Scientist: The target is ribonuclease HII from Chlamydia trachomatis serovar L2b: MKSTVEQAMLFEEKSIFENQAIEQGYSQVAGVDEAGRGPLAGPVVAGACILPRGKVFLGIDDSKKLTPKQRRYLYELLLEDPEVDCGVGVISVERIDEINILEATKEAMVQAIASLRSTPDFLLVDGLFLPHKIPSLKIIKGDARSVSIAAASIIAKEYRDELMRKLHVEYPEYGFDKHKGYGTAAHLQALKHFGPCVYHRKSFSPVKESIQEGVCQ

The starting binder is a nanobody: AVQLQASGGGFVQPGGSLRLSCAASGFNIIFFDMGWFRQAPGKEREFVSAIEALVGTTYYADSVKGRFTISRDNSKNTVYLQMNSLRAEDTATYYCAAKLGFESDLRRPENYTYWGQGTQVTVSS

Backbone model:
């Protein structure tokens, strides 16, 4: 579909925020994004990524626009490149229920940044203000506009998808390997039939109502 | 370049202890399954222990359960193998290894992509 030249041009177009940070004197710019704010089950995960200056990663795009195969390929490419620094943060269902999804997402992002091998000096954060000692820029739809945030989105999405496949092995009746905990028709039917499991977010509406109704006889 | 540097081997009496270290560079160990394997002369490389990438679930060969403990320190990008109650049959070259991918069996050496050079452990009087 897109040629190598078109992909390289797209990568450069989505490097504007990184280039501006470099021009302002920063040297270690991290993109930060989350996966799993909306699902009824499983943890929220954040990814963080520092890309090397002057290197183009063909095909990097918003993780939601990539096929599962493309996303897995880029995930492995990023993690196995010694010039790329990736981090991840994972916040449990119990913590989400305790402090809410917005605050849990911020905690996941802080954790992801802390897990980087290098300490970043500037943060590009998708879609929210992250209180942090490191200076940051909130970027609306950042995963579509910043290559560093796009890379972080790939890390977060693939890492969370693996976690949900493990939950599926433990609780195969809900279909976590396919819907990844999102409120699909199949998931809601399973929730109605079996009730929630320990990985369901009990503070979320469909799950909360399921608890009140109980499991059918 | 991706590198795994194993160290901490040596000579020890039966019943003694050693702590092996595996320092990784070029990748973040939090994303990888990390394993320890060993090979005595004339024998096949065998599984000793592994720590899983995600939540850090640990696995042990039956021959070392209760005596060996695998752990990791993410801030140092390093995996450790604490070996207690060492026996003569523990004598081998110990290798650390890493793999990416949650679908492959972490007990099988052929599933690992990156390997350290190894460190010698010798248990004798």
């Amino acid at each position: 579909m897109k040629s190598t030249v078109e992909q390289a041009m797209l990568f450069e177009e989505k490097s504007i925020f990184e280039n501006q940070a470099i021009e302002q004197g920063y040297s270690q710019v991290a993109g930060v994004d989350e996966a799993g704010r909306g699902p009824l089950a499983g943890p929220v995960v954040a990814g963080a990524c520092i890309l090397p200056r002057g290197k183009v990663f063909l095909g990097i795009d918003d993780s939601k626009k990539l096929t599962p195969k493309q996303r897995r390929y880029l995930y492995e490419l990023l993690l196995e490149d010694p010039e790329v620094d990736c981090g991840v943060g994972v916040i449990s269902v119990e913590r989400i229920d305790e402090i809410n999804i917005l605050e849990a997402t911020k905690e996941a992002m802080v954790q992801a940044i802390a897990s980087l091998r290098s300490t970043p000096d500037f943060l590009l954060v998708d879609g929210l203000f992250l209180p942090h000692k490191i200076p940051s820029l909130k970027i609306i739809k950042g995963d579509a506009r910043s290559v560093s945030i796009a890379a972080a989105s790939i890390i977060a999405k693939e890492y969370r998808d693996e976690l949900m496949r493990k939950l599926h092995v433990e609780y195969p009746e809900y279909g976590f390997d396919k819907h990844k905990g999102y409120g699909t028709a199949a998931h809601l039917q399973a929730l109605k039939h079996f009730g929630p499991c320990v990985y369901h977010r009990k503070s979320f509406s469909p799950v909360k109502e399921s608890i009140q109704e109980g499991v059918c006889q | 370049a991706v590198q795994l540097q194993a160290s901490g081997g040596g000579f020890v009496q039966p019943g003694g202890s050693l702590r092996l270290s595996c320092a990784a560079s070029g990748f973040n160990i939090i994303f990888f399954d990390m394993g320890w394997f060993r090979q005595a002369p004339g024998k096949e490389r065998e599984f000793v222990s592994a720590i899983e990438a995600l939540v850090g679930t640990t696995y042990y060969a039956d021959s070392v359960k209760g005596r060996f403990t695998i752990s990791r320190d993410n801030s140092k990008n390093t995996v450790y193998l604490q070996m207690n109650s060492l026996r003569a049959e523990d004598t081998a070259t110990y290798y650390c290894a890493a793999k990416l991918g949650f679908e492959s069996d972490l007990r099988r050496p052929e599933n690992y992509t990156y390997w350290g050079q190894g460190t010698q452990v010798t248990v004798s009087s």

With both chains numbered sequentially, rather than by an antibody scheme, where do they meet?

Colleague: The structures and binding effects here are all computed, not measured. The nanobody's CDR1 lies against the target's Cys86–Val88 strand and nearby helices. CDR2 meets the target helix bearing Tyr159 and Lys166, while CDR3 reaches target Glu76, Leu79 and Glu162.

Scientist: In CDR3, Leu100 touches target Glu76 and Leu79. Would you expect L100I to loosen the binder's hold?

Colleague: No, the predicted hold is about the same. Isoleucine keeps both partners, probably because it offers similar hydrophobic bulk. The starting sequence remains the working design.

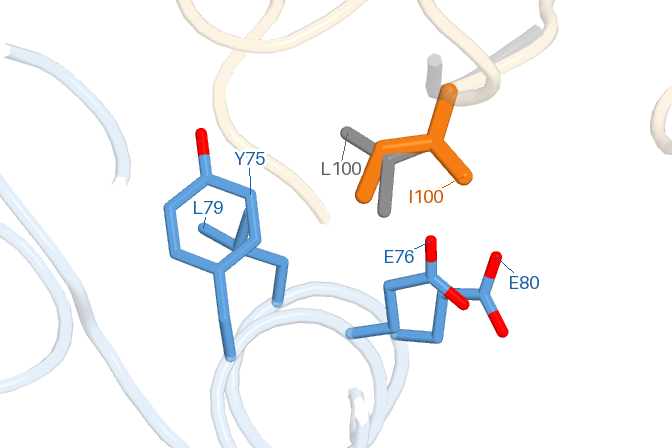
L100I beside target Tyr75, Glu76, Leu79 and Glu80, with the old side chain gray, the new one orange and target residues blue. Throughout, dashed lines are the polar contacts of just the one model drawn; some don't hold up in repeat predictions, and the text doesn't count them.

Scientist: Nearby, binder Phe102 rests against target Glu162. F102G: keep or toss?

Colleague: Either, as computed binding hardly moves, so phenylalanine stays. Glycine makes no lasting contact, but binder Leu54 picks up target Glu162. The ring seems dispensable.

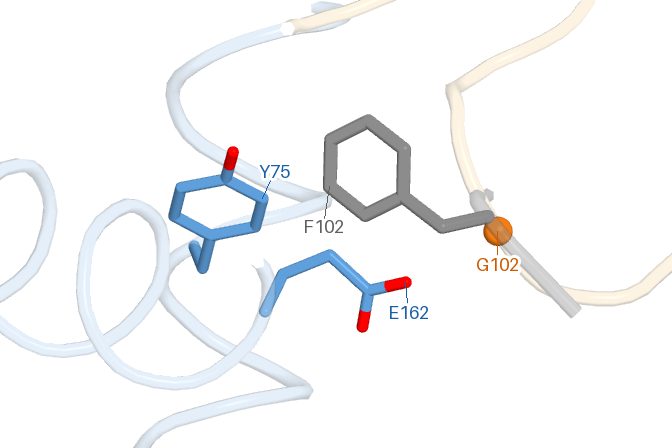
F102G beside target Tyr75 and Glu162.

Scientist: Phe27 in CDR1 only grazes target Leu79 and Arg117. How would F27Y change engagement?

Colleague: Modelled engagement is essentially unchanged, and the swap is dropped. Tyrosine brushes the same residues, which suggests its hydroxyl has little to do at this edge.

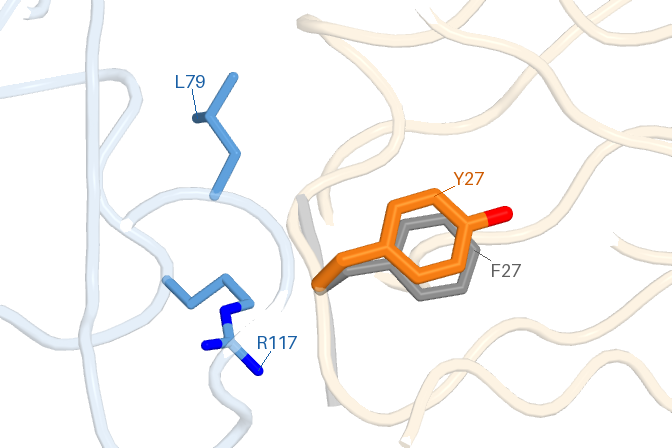
F27Y beside target Leu79 and Arg117.

Scientist: Glu52 in CDR2 forms a salt bridge with target Lys166. Explain whether E52D gains or loses affinity.

Colleague: It gains predicted affinity and joins the working design. Aspartate keeps the bridge, the backbone of binder Ala53 now hydrogen-bonds to target Tyr159, and binder Leu54 meets target Glu162. A shorter acid may let the loop settle closer to the helix.

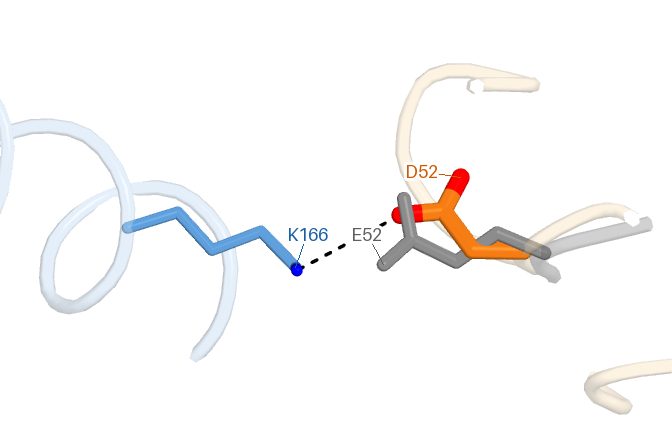
E52D beside target Lys166.

Scientist: Asn28 in CDR1 hydrogen-bonds to the target backbone at Cys86 and Ser115 and leans on Arg117. Should N28T loosen the hold?

Colleague: Yes, it loosens in the prediction, so asparagine stays. Threonine keeps the bond to target Cys86 and adds one to Arg117, but loses Ser115. In this pose, its hydroxyl probably cannot span the backbone sites as an amide does.

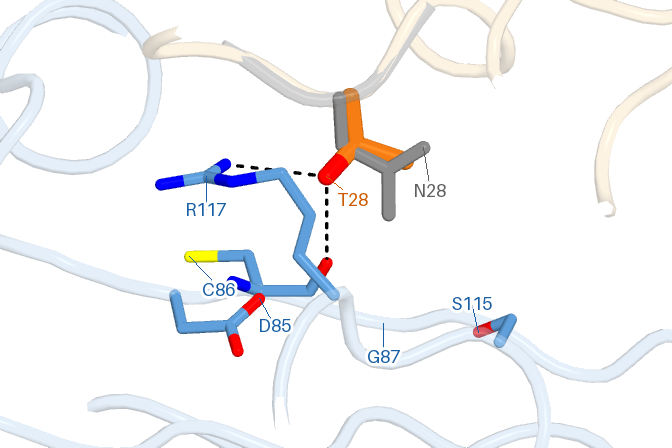
N28T beside target Asp85, Cys86, Gly87, Ser115 and Arg117.

Scientist: Phe31, also in CDR1, nestles among target Leu79, Cys86, Gly87, Val88, Ile155 and Tyr159. Keep or toss F31V?

Colleague: Toss; predicted binding is far worse. The binder can no longer be placed reliably, so there are no new contacts to describe. Valine is probably too small to fill this largely hydrophobic pocket.

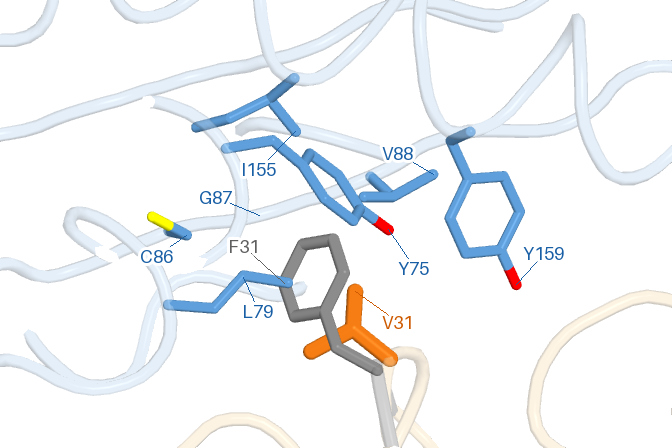
F31V beside target Tyr75, Leu79, Cys86, Gly87, Val88, Ile155 and Tyr159.

Scientist: In the working design, Phe102 now touches target Arg72, Tyr75 and Glu162. What does F102Y do to engagement?

Colleague: It leaves computed engagement about level and isn't adopted. Tyrosine retains only target Arg72, so the ring's other contacts appear to matter little.

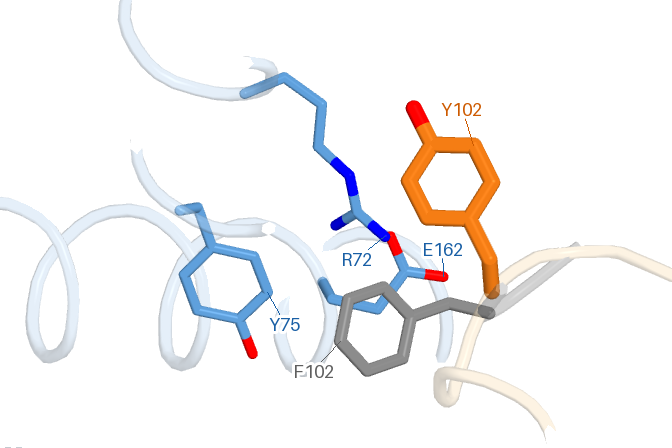
F102Y beside target Arg72, Tyr75 and Glu162.

Scientist: Back to binder Asn28, which engages target Cys86, Ser115 and Arg117. Does N28E gain or lose affinity against the working design?

Colleague: Neither; predicted affinity is roughly conserved, and asparagine stays. However, the binder takes a different pose, with glutamate just skimming target Ser92. The tie therefore doesn't show that an acid suits asparagine's original niche.

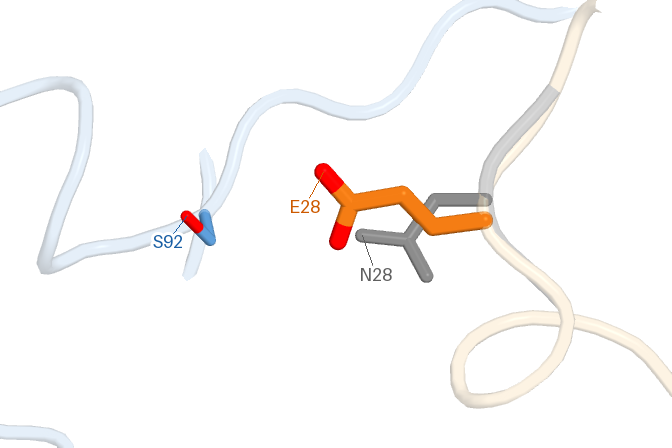
N28E beside target Ser92, with the old binder laid onto the new pose.

Scientist: Binder Phe31 sits between the target's Cys86–Val88 strand and Leu79, Ile155 and Tyr159. Would you expect F31L to loosen the hold?

Colleague: Yes, the modelled hold loosens greatly, and the swap is discarded. Leucine reaches target Leu79, Cys86, Val88 and Tyr159 but misses Gly87 and Ile155. Neighboring contacts shift too: new hydrogen bonds form, but binder Asn28 loses its bond to target Cys86. The pocket seems to need the ring's size and flat shape as well as its hydrophobicity.

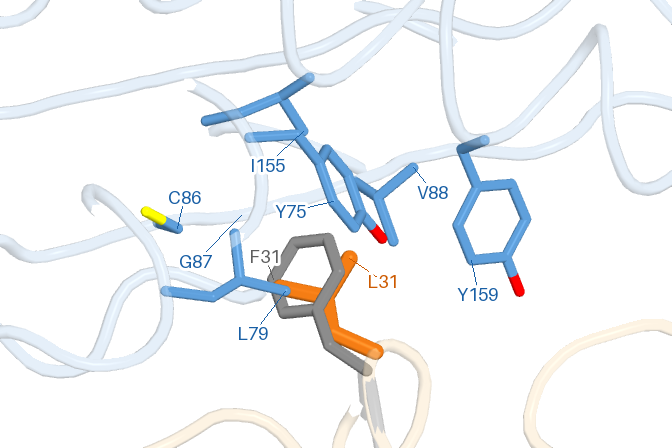
F31L beside target Tyr75, Leu79, Cys86, Gly87, Val88, Ile155 and Tyr159.

Scientist: Binder Leu100 currently lies against target Glu76, Leu79 and Glu80. L100D: keep or toss?

Colleague: Toss; computed binding worsens sharply, and no dependable pose emerges. Aspartate likely sacrifices hydrophobic packing while putting a negative charge beside the target's glutamates.

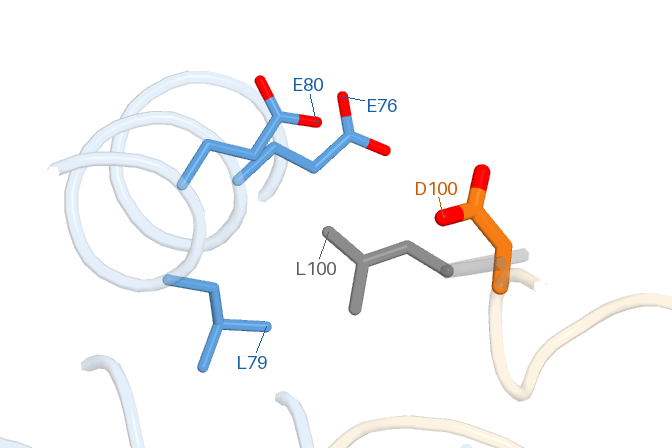
L100D beside target Glu76, Leu79 and Glu80.

Scientist: In CDR1, Asn28 bonds to the target backbone, Ile30 touches target Val88, and Phe31 fills the pocket. How would N28Y/I30T/F31V change engagement?

Colleague: It greatly weakens predicted engagement, so the working design stands. The binder's placement becomes uncertain. F31V alone is similarly damaging and could be explanation enough, but this trial cannot separate the effects of the other swaps.

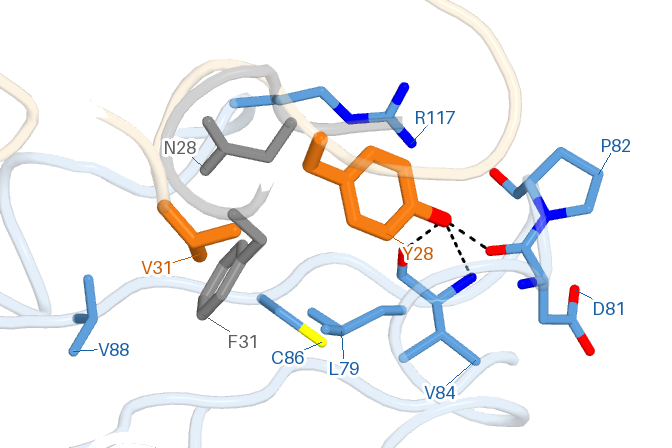
N28Y/F31V beside target Leu79, Asp81, Pro82, Val84, Cys86, Val88 and Arg117.

Scientist: In CDR3, Leu100 touches target Glu76, Leu79 and Glu80. Binder Glu103 sits near the like-charged target Glu162, and binder Asn111 has no steady partner. Explain whether L100I/E103D/N111S gains or loses affinity.

Colleague: It gains computed affinity, and all three swaps are carried forward. Binder Ile100 touches target Glu76 and Glu80, while binder Phe32 picks up target Leu79. Binder Asp103 stays near target Glu162 but forms a salt bridge with Lys166, and the new serine finds no lasting contact. The bridge is a plausible reason, especially as L100I alone made little difference earlier, but no single swap can take the credit.

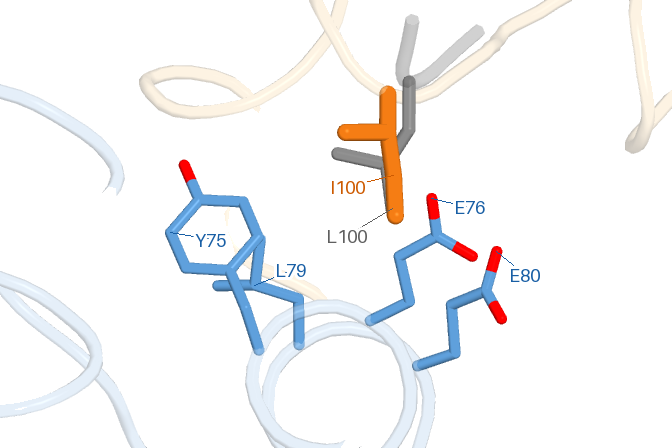
L100I beside target Tyr75, Glu76, Leu79 and Glu80.

Scientist: Leu54 in CDR2 lies along target Tyr159, Glu162, Leu163 and Lys166. Would L54I loosen the hold?

Colleague: No, it tightens the predicted hold slightly and enters the working design. Isoleucine has the same partners, and binder Ile100 now also meets target Tyr75. Branching nearer the backbone may fit this helix a little better, though the contacts don't settle that.

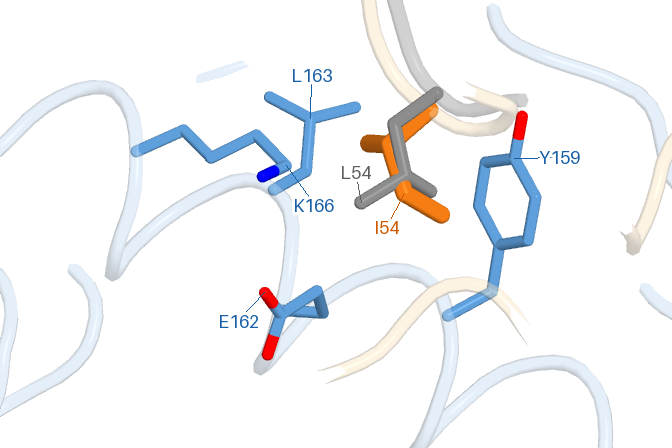
L54I beside target Tyr159, Glu162, Leu163 and Lys166.

Scientist: Gly26 in CDR1 makes only glancing contact with target Asp81, Pro82 and Arg117. Is G26W one to keep or toss?

Colleague: Either; modelled binding is much the same, so glycine stays. Tryptophan covers target Glu80, Asp81 and Pro82, and its backbone bonds to Arg117. Meanwhile binder Phe32 loses target Leu79, and binder Phe102 loses target Glu162. The gains and losses may cancel.

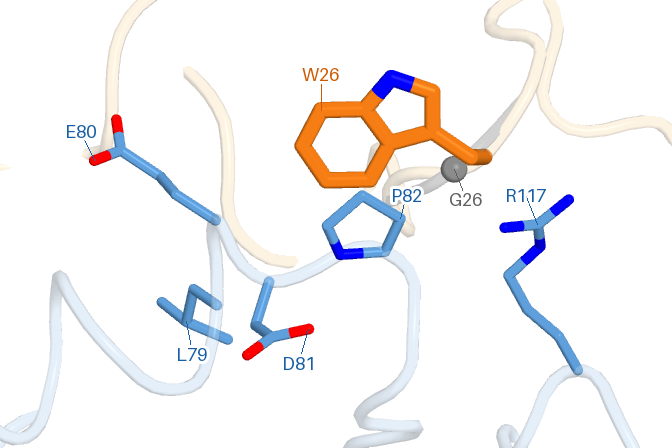
G26W beside target Leu79, Glu80, Asp81, Pro82 and Arg117.

Scientist: Binder Phe102 still rests on target Arg72, Tyr75 and Glu162. How would F102G change engagement in the present working design?

Colleague: Predicted engagement stays about the same, and the swap isn't kept. Glycine scarcely reaches target Glu162 and Lys166, but the backbones of binder Ala53 and Gly101 bond to target Tyr159 and Arg72, respectively. Those bonds may offset the missing ring.

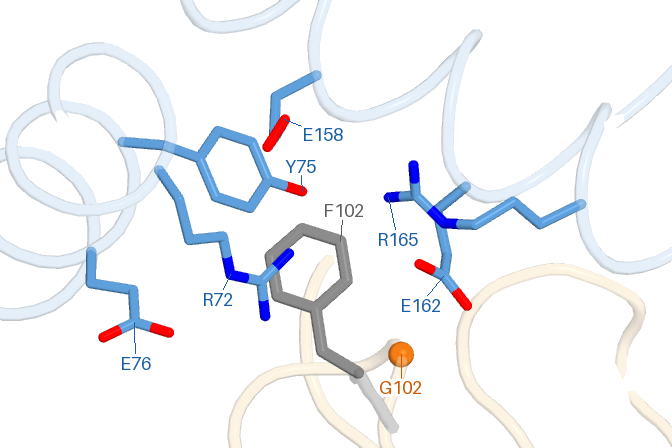
F102G beside target Arg72, Tyr75, Glu76, Glu158, Glu162 and Arg165.

Scientist: Which design comes out best overall?

Colleague: The one carrying E52D/L54I/L100I/E103D/N111S. It is predicted to bind far better than the start, and its interface is modelled with confidence.

Its sequence is: AVQLQASGGGFVQPGGSLRLSCAASGFNIIFFDMGWFRQAPGKEREFVSAIDAIVGTTYYADSVKGRFTISRDNSKNTVYLQMNSLRAEDTATYYCAAKIGFDSDLRRPESYTYWGQGTQVTVSS

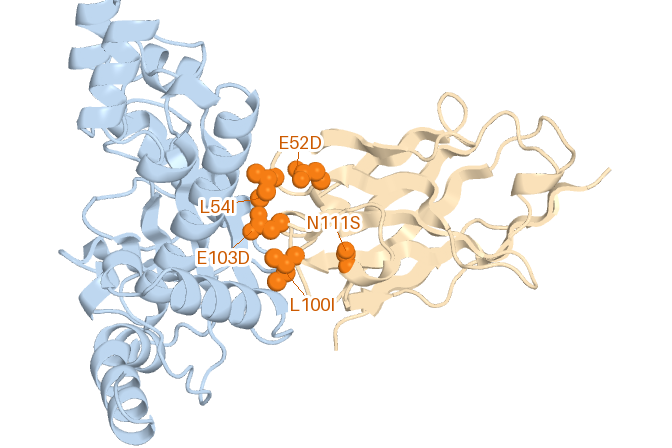
The whole final complex, with the target pale blue, the binder pale orange and side chains that differ from the start as orange spheres.

Scientist: So what does this target want from a binder?

Colleague: In CDR1, the predictions favor Phe31 filling the pocket between the target's strand and helices, with Asn28 bonding to the target backbone alongside. In CDR2, they favor a short acid, Asp52, against target Lys166, and marginally prefer isoleucine to leucine at binder position 54. In CDR3, they favor a branched hydrophobic residue at position 100, with Asp103 and Ser111 supported only as part of a combined change.

They argue against smaller aliphatic residues at binder position 31, threonine at 28, and aspartate at 100, beside the target's glutamates. Extra bulk at binder positions 26, 27 or 102 brings no expected benefit, even where it adds contacts.